Designing a minibinder against Shewanella FliT

A phenylalanine, its ring flanked by leucine and histidine, marks the largely helical binding site on Shewanella FliT, the flagellar chaperone for FliD. The binder is a 73-residue minibinder that faces it with two helices. All structures and outcomes here are computed predictions, judged at the interface rather than measured.

Target: MSELDSINQLIINLFSEIESIPAENEKSDNLVSNLHELFQKRQLFIEKIINNELSVDEKALREQIDLTNQFSNRAQAISQNRKDLLSIGKSNKRKIQVYKTIDSDR

Starting binder: NPDDRIVEEELRAALAALRRAEDRFFRVRNNDDPDIDDLLTALVMYAAALARFIEVIAKRDRARRRRRRRRRR

This is the structural model for those sequences.
């Protein structure tokens, strides 16, 4: 659990760093690559928990649930921002439409 | 460029898989008396789909860098 907590904190910090700089910045590409590596490590750790009998501590499980959802939302936003920079000519209307569709499917 | 289209299709598929795993997870979580084993399985699947989505984002970034674009900038 404490190793997973450390990984999650590193991911939180890295998300914040990526969000604080423009997507076209060369640092952004390296940070996303680092994010990928942290998520691979996180996934291995989560799988170890299930293989080694996750504690029945509902509070800890709820925290991982909330973090996974937070990370999902932030990753989708990062992906969309990088896509929007590539398609500079696309309107804000199309961007809003995509968000509405995603929310509706939840 | 067909390679860019393939990566974008892969990204769309990974996003769809992430949304499906998320939906499944929240359905299990919102049950009145959720089984811990079901919650654990759903969490593992949700986290795996998320890790895959991040992987594809990074893959798209590598493909762009490989273009070697701007010999010089």
């Amino acid at each position: 659990m404490s190793e997973l907590d450390s990984i999650n904190q590193l991911i939180i910090n890295l998300f914040s760093e990526i969000e604080s700089i423009p997507a076209e910045n060369e640092k952004s590409d390296n940070l996303v690559s680092n994010l990928h590596e942290l998520f691979q490590k996180r996934q291995l750790f989560i799988e170890k928990i299930i293989n080694n009998e996750l504690s029945v501590d509902e509070k800890a499980l709820r925290e991982q649930i909330d973090l996974t959802n937070q990370f999902s939302n932030r990753a989708q936003a990062i992906s969309q921002n990088r896509k929007d920079l590539l398609s500079i000519g696309k309107s804000n209307k199309r961007k809003i439409q995509v968000y509405k569709t995603i929310d509706s499917d939840r | 460029n067909p390679d860019d289209r393939i990566v974008e299709e892969e990204l769309r598929a990974a996003l769809a898989a992430l949304r499906r795993a998320e939906d499944r997870f929240f359905r299990v979580r919102n049950n009145d008396d959720p089984d811990i084993d079901d919650l654990l399985t759903a969490l593992v699947m949700y986290a795996a789909a998320l890790a895959r989505f991040i992987e594809v984002i990074a893959k798209r970034d590598r493909a762009r860098r490989r273009r070697r674009r701007r010999r010089r900038r």

Replacements are always in the binder, and each variant is built on and compared with the incumbent, the best design so far.

If L18F and E55D were adopted, would they be worth keeping?

Result: No, predicted binding declines. In the starting binder, L18 on the first helix rests against target S72 and Q76, and E55 on the second meets target H36. The variant cannot be placed reliably, so neither the bulkier ring nor the shorter acid can be singled out.

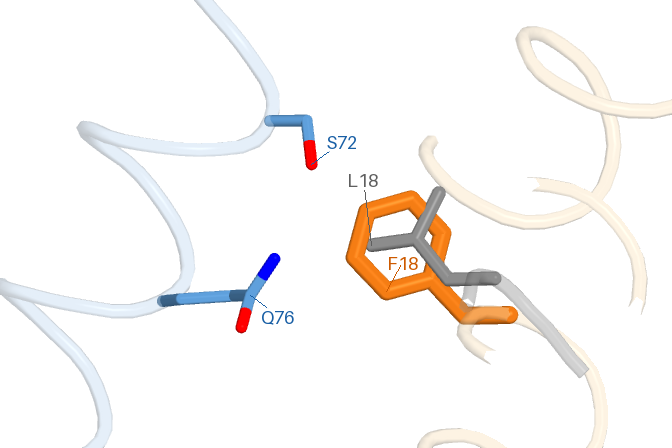
L18F beside target S72 and Q76, with the old side chain gray, the new one orange and target residues blue. Dashes in these pictures mark polar contacts in a single prediction; the text counts only contacts that most of the models share.

Do L40K, V44F and I54V make a stronger binder, a weaker one, or no change?

Result: A much stronger binder is predicted, and it becomes the incumbent. All three lie on the second helix. Binder L40 touched target I50; lysine instead lays its long chain against I49 and L61 and hydrogen-bonds to N52. Binder F44 extends valine's contact with target I50 to I46 and E47, while V54 keeps target L35, H36 and F39 but releases A75. Wider coverage plausibly helps, though no replacement earns the credit alone.

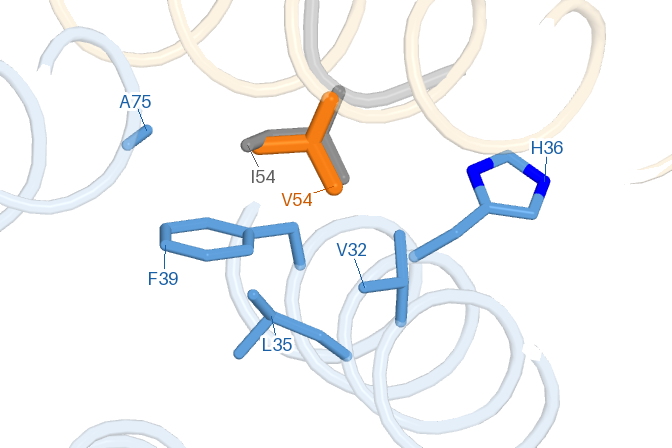
I54V among target V32, L35, H36, F39 and A75.

Does binding survive R19E and R64Y intact?

Result: Yes, predicted binding holds, and the incumbent stays. Binder position 19 has no lasting contact with either charge. Tyrosine at 64 removes a positive charge near target R82 and reaches L86, while binder R65 gains a salt bridge to target D29. These seemingly favorable changes bring no clear benefit.

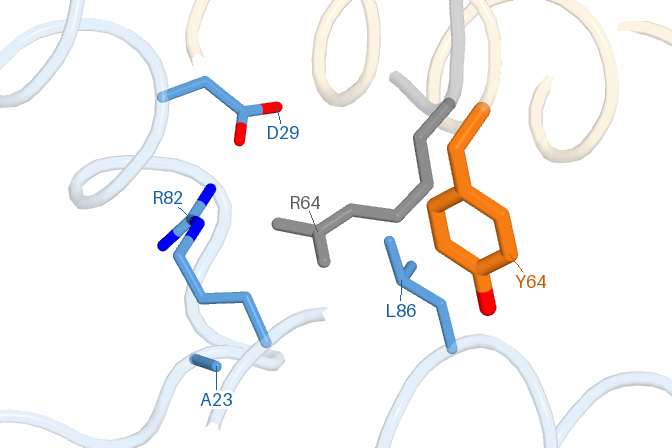
R64Y with target A23, D29, R82 and L86.

Is a variant with L18F, I36R and R68V likely to gain or lose affinity?

Result: It is predicted to lose affinity. Binder F18 retains leucine's partners, and R36 keeps target L61 while adding a hydrogen bond to the V56 backbone. Valine at 68 forfeits arginine's bonds to target D29 and the E24 backbone, although binder R65 picks up D29. L18F now appears in two weaker variants, making it suspect without isolating it.

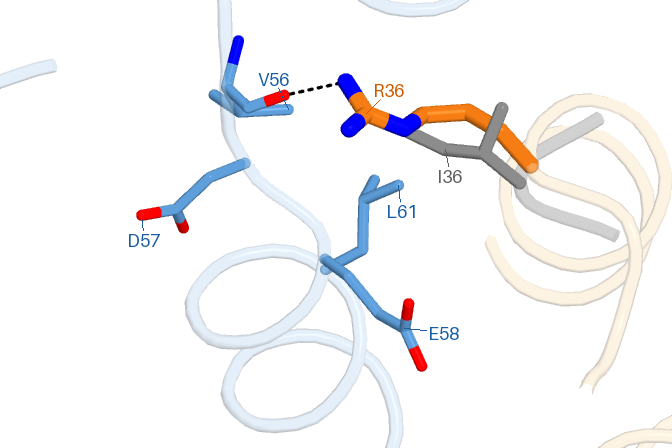
I36R near target V56, D57, E58 and L61.

Should I prioritize R12M and R60D?

Result: There is no particular reason to; predicted binding is about the same. Binder position 12 makes no lasting contact before or after. Binder R60 only grazes target S79 and R82, and aspartate forms no stable pair with R82 despite its opposite charge.

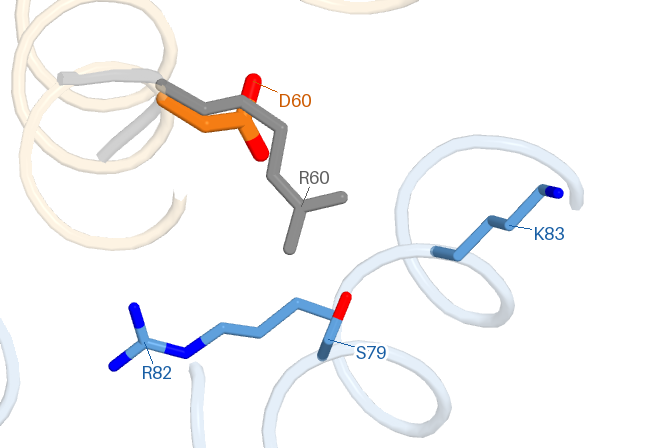
R60D near target S79, R82 and K83.

Would L39F and K40I be worth adopting?

Result: No, predicted binding falls sharply. Binder L39 lay against target E58, L61 and I65, with K40 bonded to target N52. The variant docks differently: its new phenylalanine meets target L35, H36 and F39, and its isoleucine meets A75, Q76 and S79. The added bulk or the lost polar tip may undermine the original arrangement.

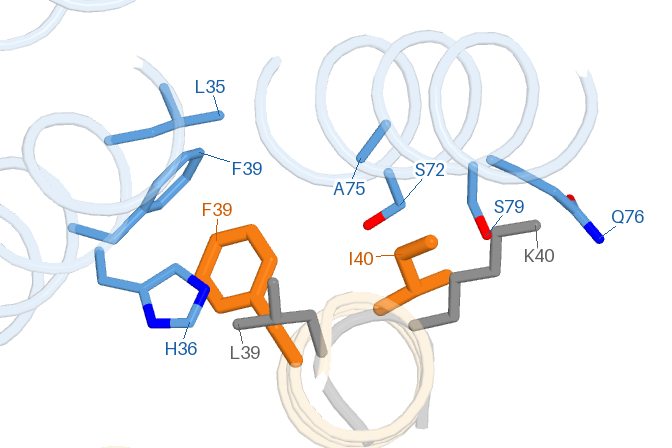
K40I and L39F, with the old binder laid onto the new pose, beside target L35, H36, F39, S72, A75, Q76 and S79.

Where do L15M and R64D belong: stronger, weaker or unchanged?

Result: Unchanged, by prediction. Methionine at binder position 15 touches target Q76 just as leucine did. Aspartate at 64 removes the like charge near target R82 but finds no steady partner. With tyrosine also tolerated there, that repulsion seems to cost little.

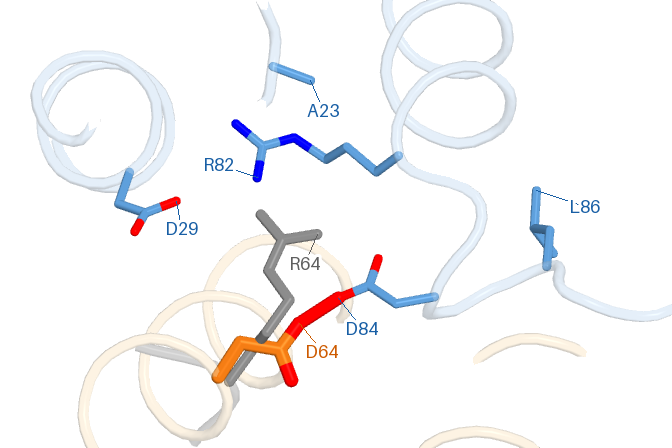
R64D with target A23, D29, R82, D84 and L86.

Does binding come through L11F, Y46F and L50F intact?

Result: No, it is predicted to weaken greatly. Binder F11 leans more firmly on target S79. Position 46 still meets target T68, N69 and S72, but without its hydroxyl loses the hydrogen bond to N69. Position 50 stays against target F39, F71 and S72 while trading T68 for A75. The missing bond or crowding beside the target's rings could explain the drop.

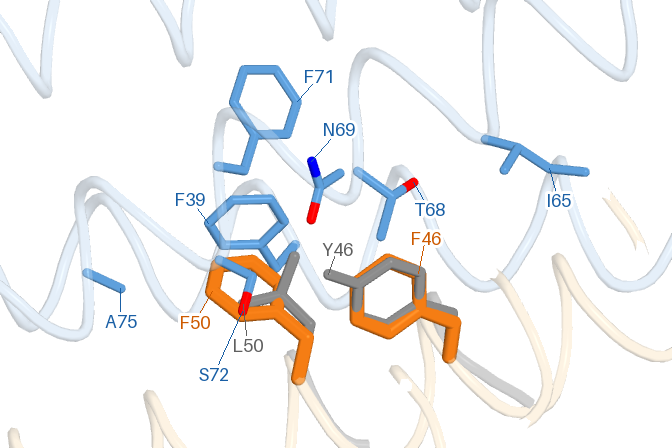
L50F and Y46F among target F39, I65, T68, N69, F71, S72 and A75.

Are R19E, F25Y and L39R likely to raise or lower affinity?

Result: Probably neither; predicted affinity holds. Binder position 19 remains unengaged, and Y25 keeps target I65 but loses N69. Binder R39 retains target L61, gives up I65 and forms a salt bridge with E58, close to the positive R62. Attraction and repulsion may roughly cancel.

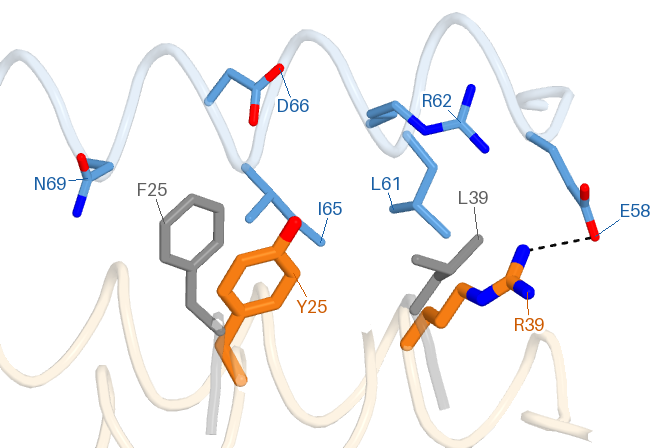
L39R and F25Y with target E58, L61, R62, I65, D66 and N69.

Do F44Y and A51S deserve priority?

Result: Not especially; computed binding barely changes. Binder Y44 covers target I46, E47 and I50 as phenylalanine did, though the backbone hydrogen bond to Q43 drops out. Serine at 51, like alanine, only brushes target H36, F39 and Q40. Neither added hydroxyl finds a hydrogen-bond partner on the target.

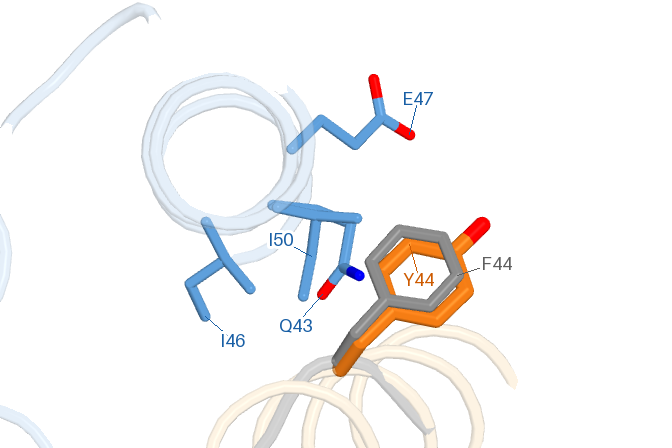
F44Y beside target Q43, I46, E47 and I50.

If N31T and F44V were adopted, would they be worth keeping?

Result: Not particularly; predicted binding stays level. Binder loop position 31 skims target R62 either way. Restoring valine at 44 gives up target I46 and E47, and binder K40 exchanges target I49 and its N52 bond for V56. This suggests that neither the ring nor that bond alone accounts for the earlier large gain.

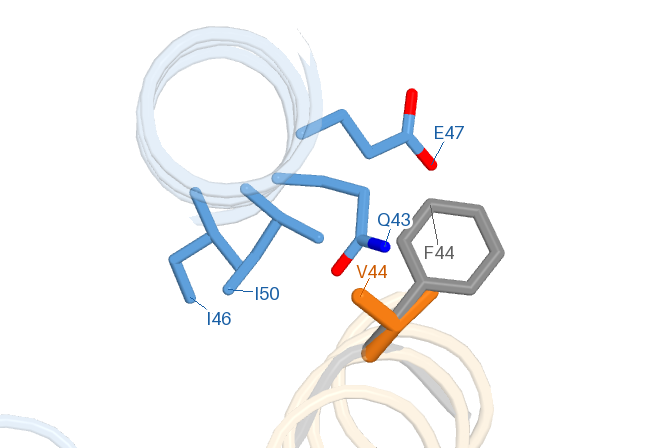
F44V beside target Q43, I46, E47 and I50.

Are V54M and R68V best sorted as stronger, weaker or no change?

Result: No change is predicted. Binder M54 keeps target L35, H36 and F39 and regains A75, so a longer nonpolar chain appears to fit. Binder V68 again loses arginine's bonds while R65 takes over target D29. That tolerance points toward L18F or I36R in the earlier loss involving R68V.

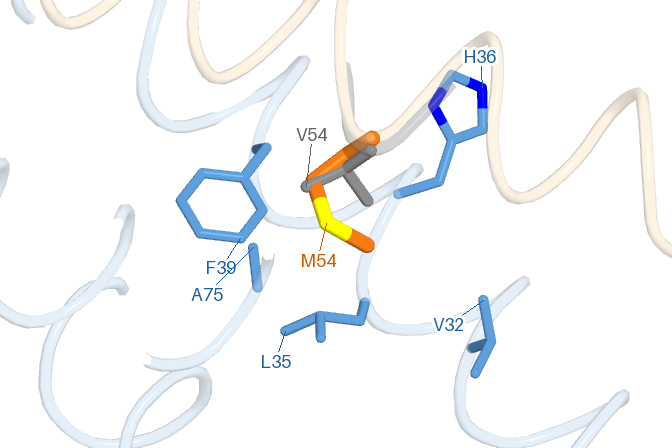
V54M among target V32, L35, H36, F39 and A75.

Does binding survive A47G and F53Y intact?

Result: Yes, and it is predicted to improve, making this the incumbent. Glycine at binder position 47, like alanine, has only glancing contact with target Q43, I46 and T68. Binder Y53 keeps phenylalanine's partners, target A75, Q76 and S79. Glycine may let the helices settle closer, and a hydroxyl may suit those polar neighbors, but the contacts do not explain the gain or separate the two.

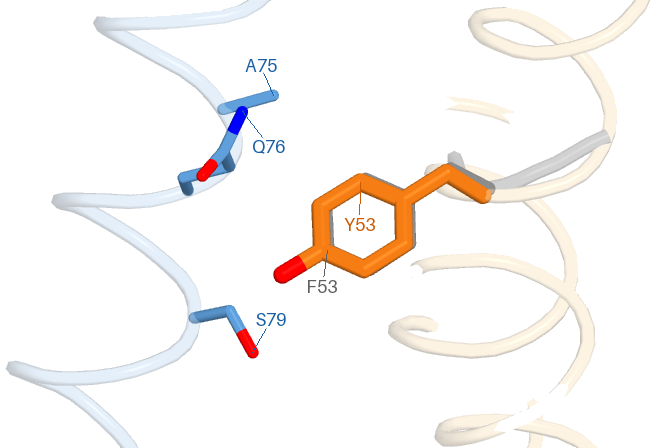
F53Y against target A75, Q76 and S79.

Is a variant with L15R, P34E and R60L likely to gain or lose affinity?

Result: A loss is predicted. Binder R15 has a looser hold on target Q76 than leucine. In the binder's loop, E34 replaces proline's contact with target R62 by a salt bridge, but lies near the negative E58. In this incumbent, binder R60 hydrogen-bonds to the side chain and backbone of target S79, and leucine loses both bonds. They may matter now, although R60D was tolerated before they formed.

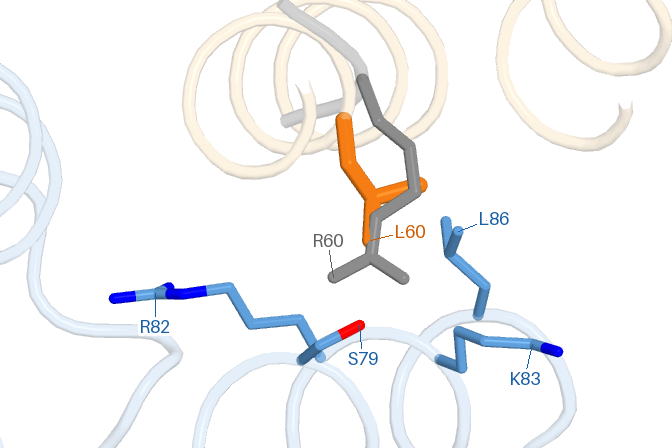
R60L near target S79, R82, K83 and L86.

Should I prioritize I36L, A51E and D61L?

Result: Nothing argues for it; predicted binding is unchanged. Binder L36 adds target E58 to its contact with target L61, and binder E51 adds target Q40 to F39. Leucine at binder position 61 gives up a salt bridge to target R82, escapes repulsion from D29, and nestles against both and V32, perhaps an even trade.

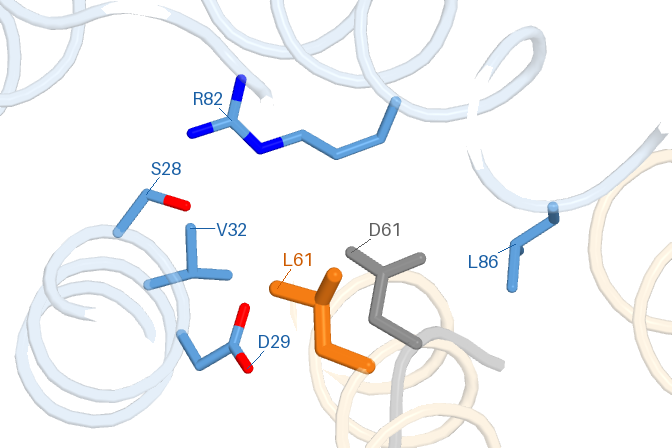
D61L among target S28, D29, V32, R82 and L86.

Would K40R and A48Q be worth adopting?

Result: Not especially; modelled binding hardly moves. Binder R40 keeps target I49 and L61 but loses I50 and the N52 hydrogen bond, which again looks dispensable. Binder position 48 bonds to target Q43 through the backbone, an interaction glutamine preserves.

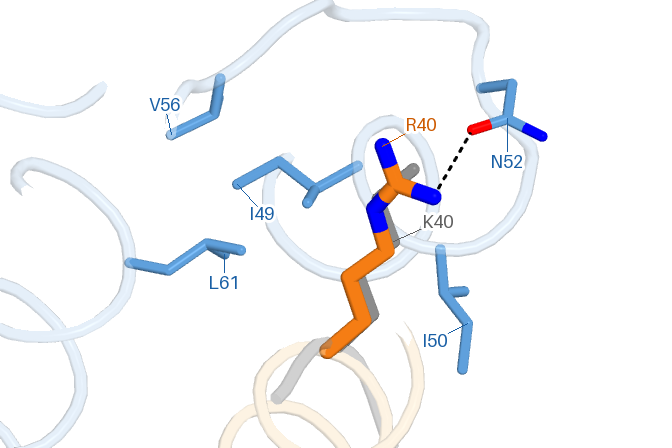
K40R with target I49, I50, N52, V56 and L61.

Do Y53L and V54A make a stronger binder, a weaker one, or no change?

Result: A weaker binder is predicted, so the incumbent stays. Binder L53 retains target A75 and Q76 but no longer reaches S79, while A54 retains H36 and F39 but loses L35. Binder L15 also slips off target Q76. Shrinking both neighbors probably leaves this patch underfilled.

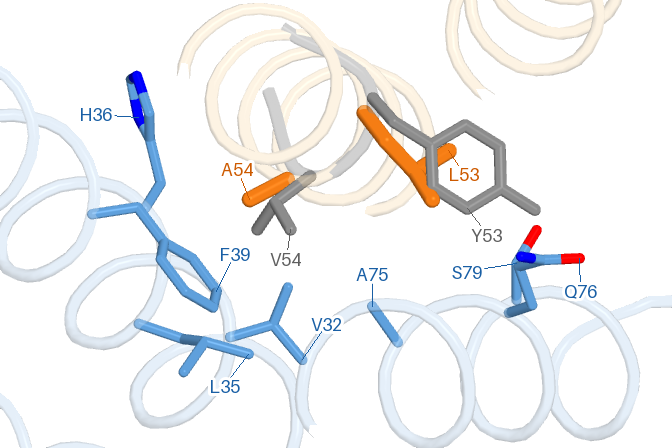
V54A and Y53L with target V32, L35, H36, F39, A75, Q76 and S79.

The best design overall carries L40K, V44F and I54V together with A47G and F53Y. It is predicted to bind far better than the start, with a confidently modelled interface.

Final binder: NPDDRIVEEELRAALAALRRAEDRFFRVRNNDDPDIDDLKTALFMYGAALARYVEVIAKRDRARRRRRRRRRR

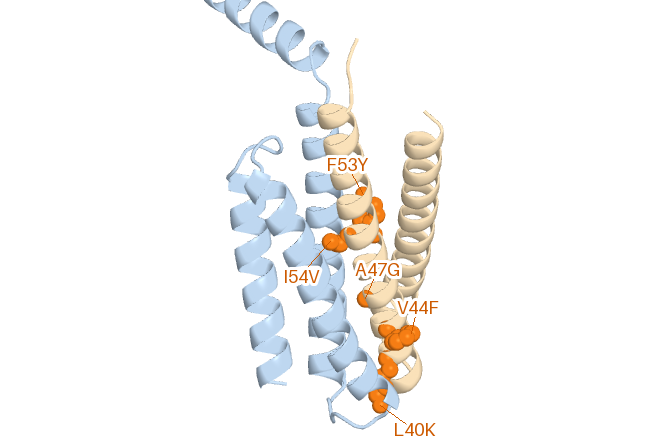
The final complex, with the target pale blue, the binder pale orange and side chains that differ from the start as orange spheres.

What does this target want from a binder?

The predictions favor a long second helix carrying most of the interface. At one end, binder L39 and L43 cover target I65, a long, positively tipped side chain at 40 lies along I49 and L61, and F44 covers I46 and I50, with tyrosine or valine tolerated. In the middle, they favor binder Y46 bonded to target N69, glycine at 47, and L50 against target F39 and F71. Farther along, they favor an aromatic residue at 53 across target A75, Q76 and S79, valine or methionine at 54 reaching target L35, and R60 bonded to S79. Binder L15, L18 and F25 add support from the first helix.

Since every replacement was tested in company, the cautions apply to combinations. The predictions disfavor variants containing L18F, L39F paired with K40I, phenylalanines together at 11, 46 and 50, L15R with P34E and R60L, and shrinking 53 and 54 at once. Changing charges at binder positions 12, 19 and 64 offers little predicted reward.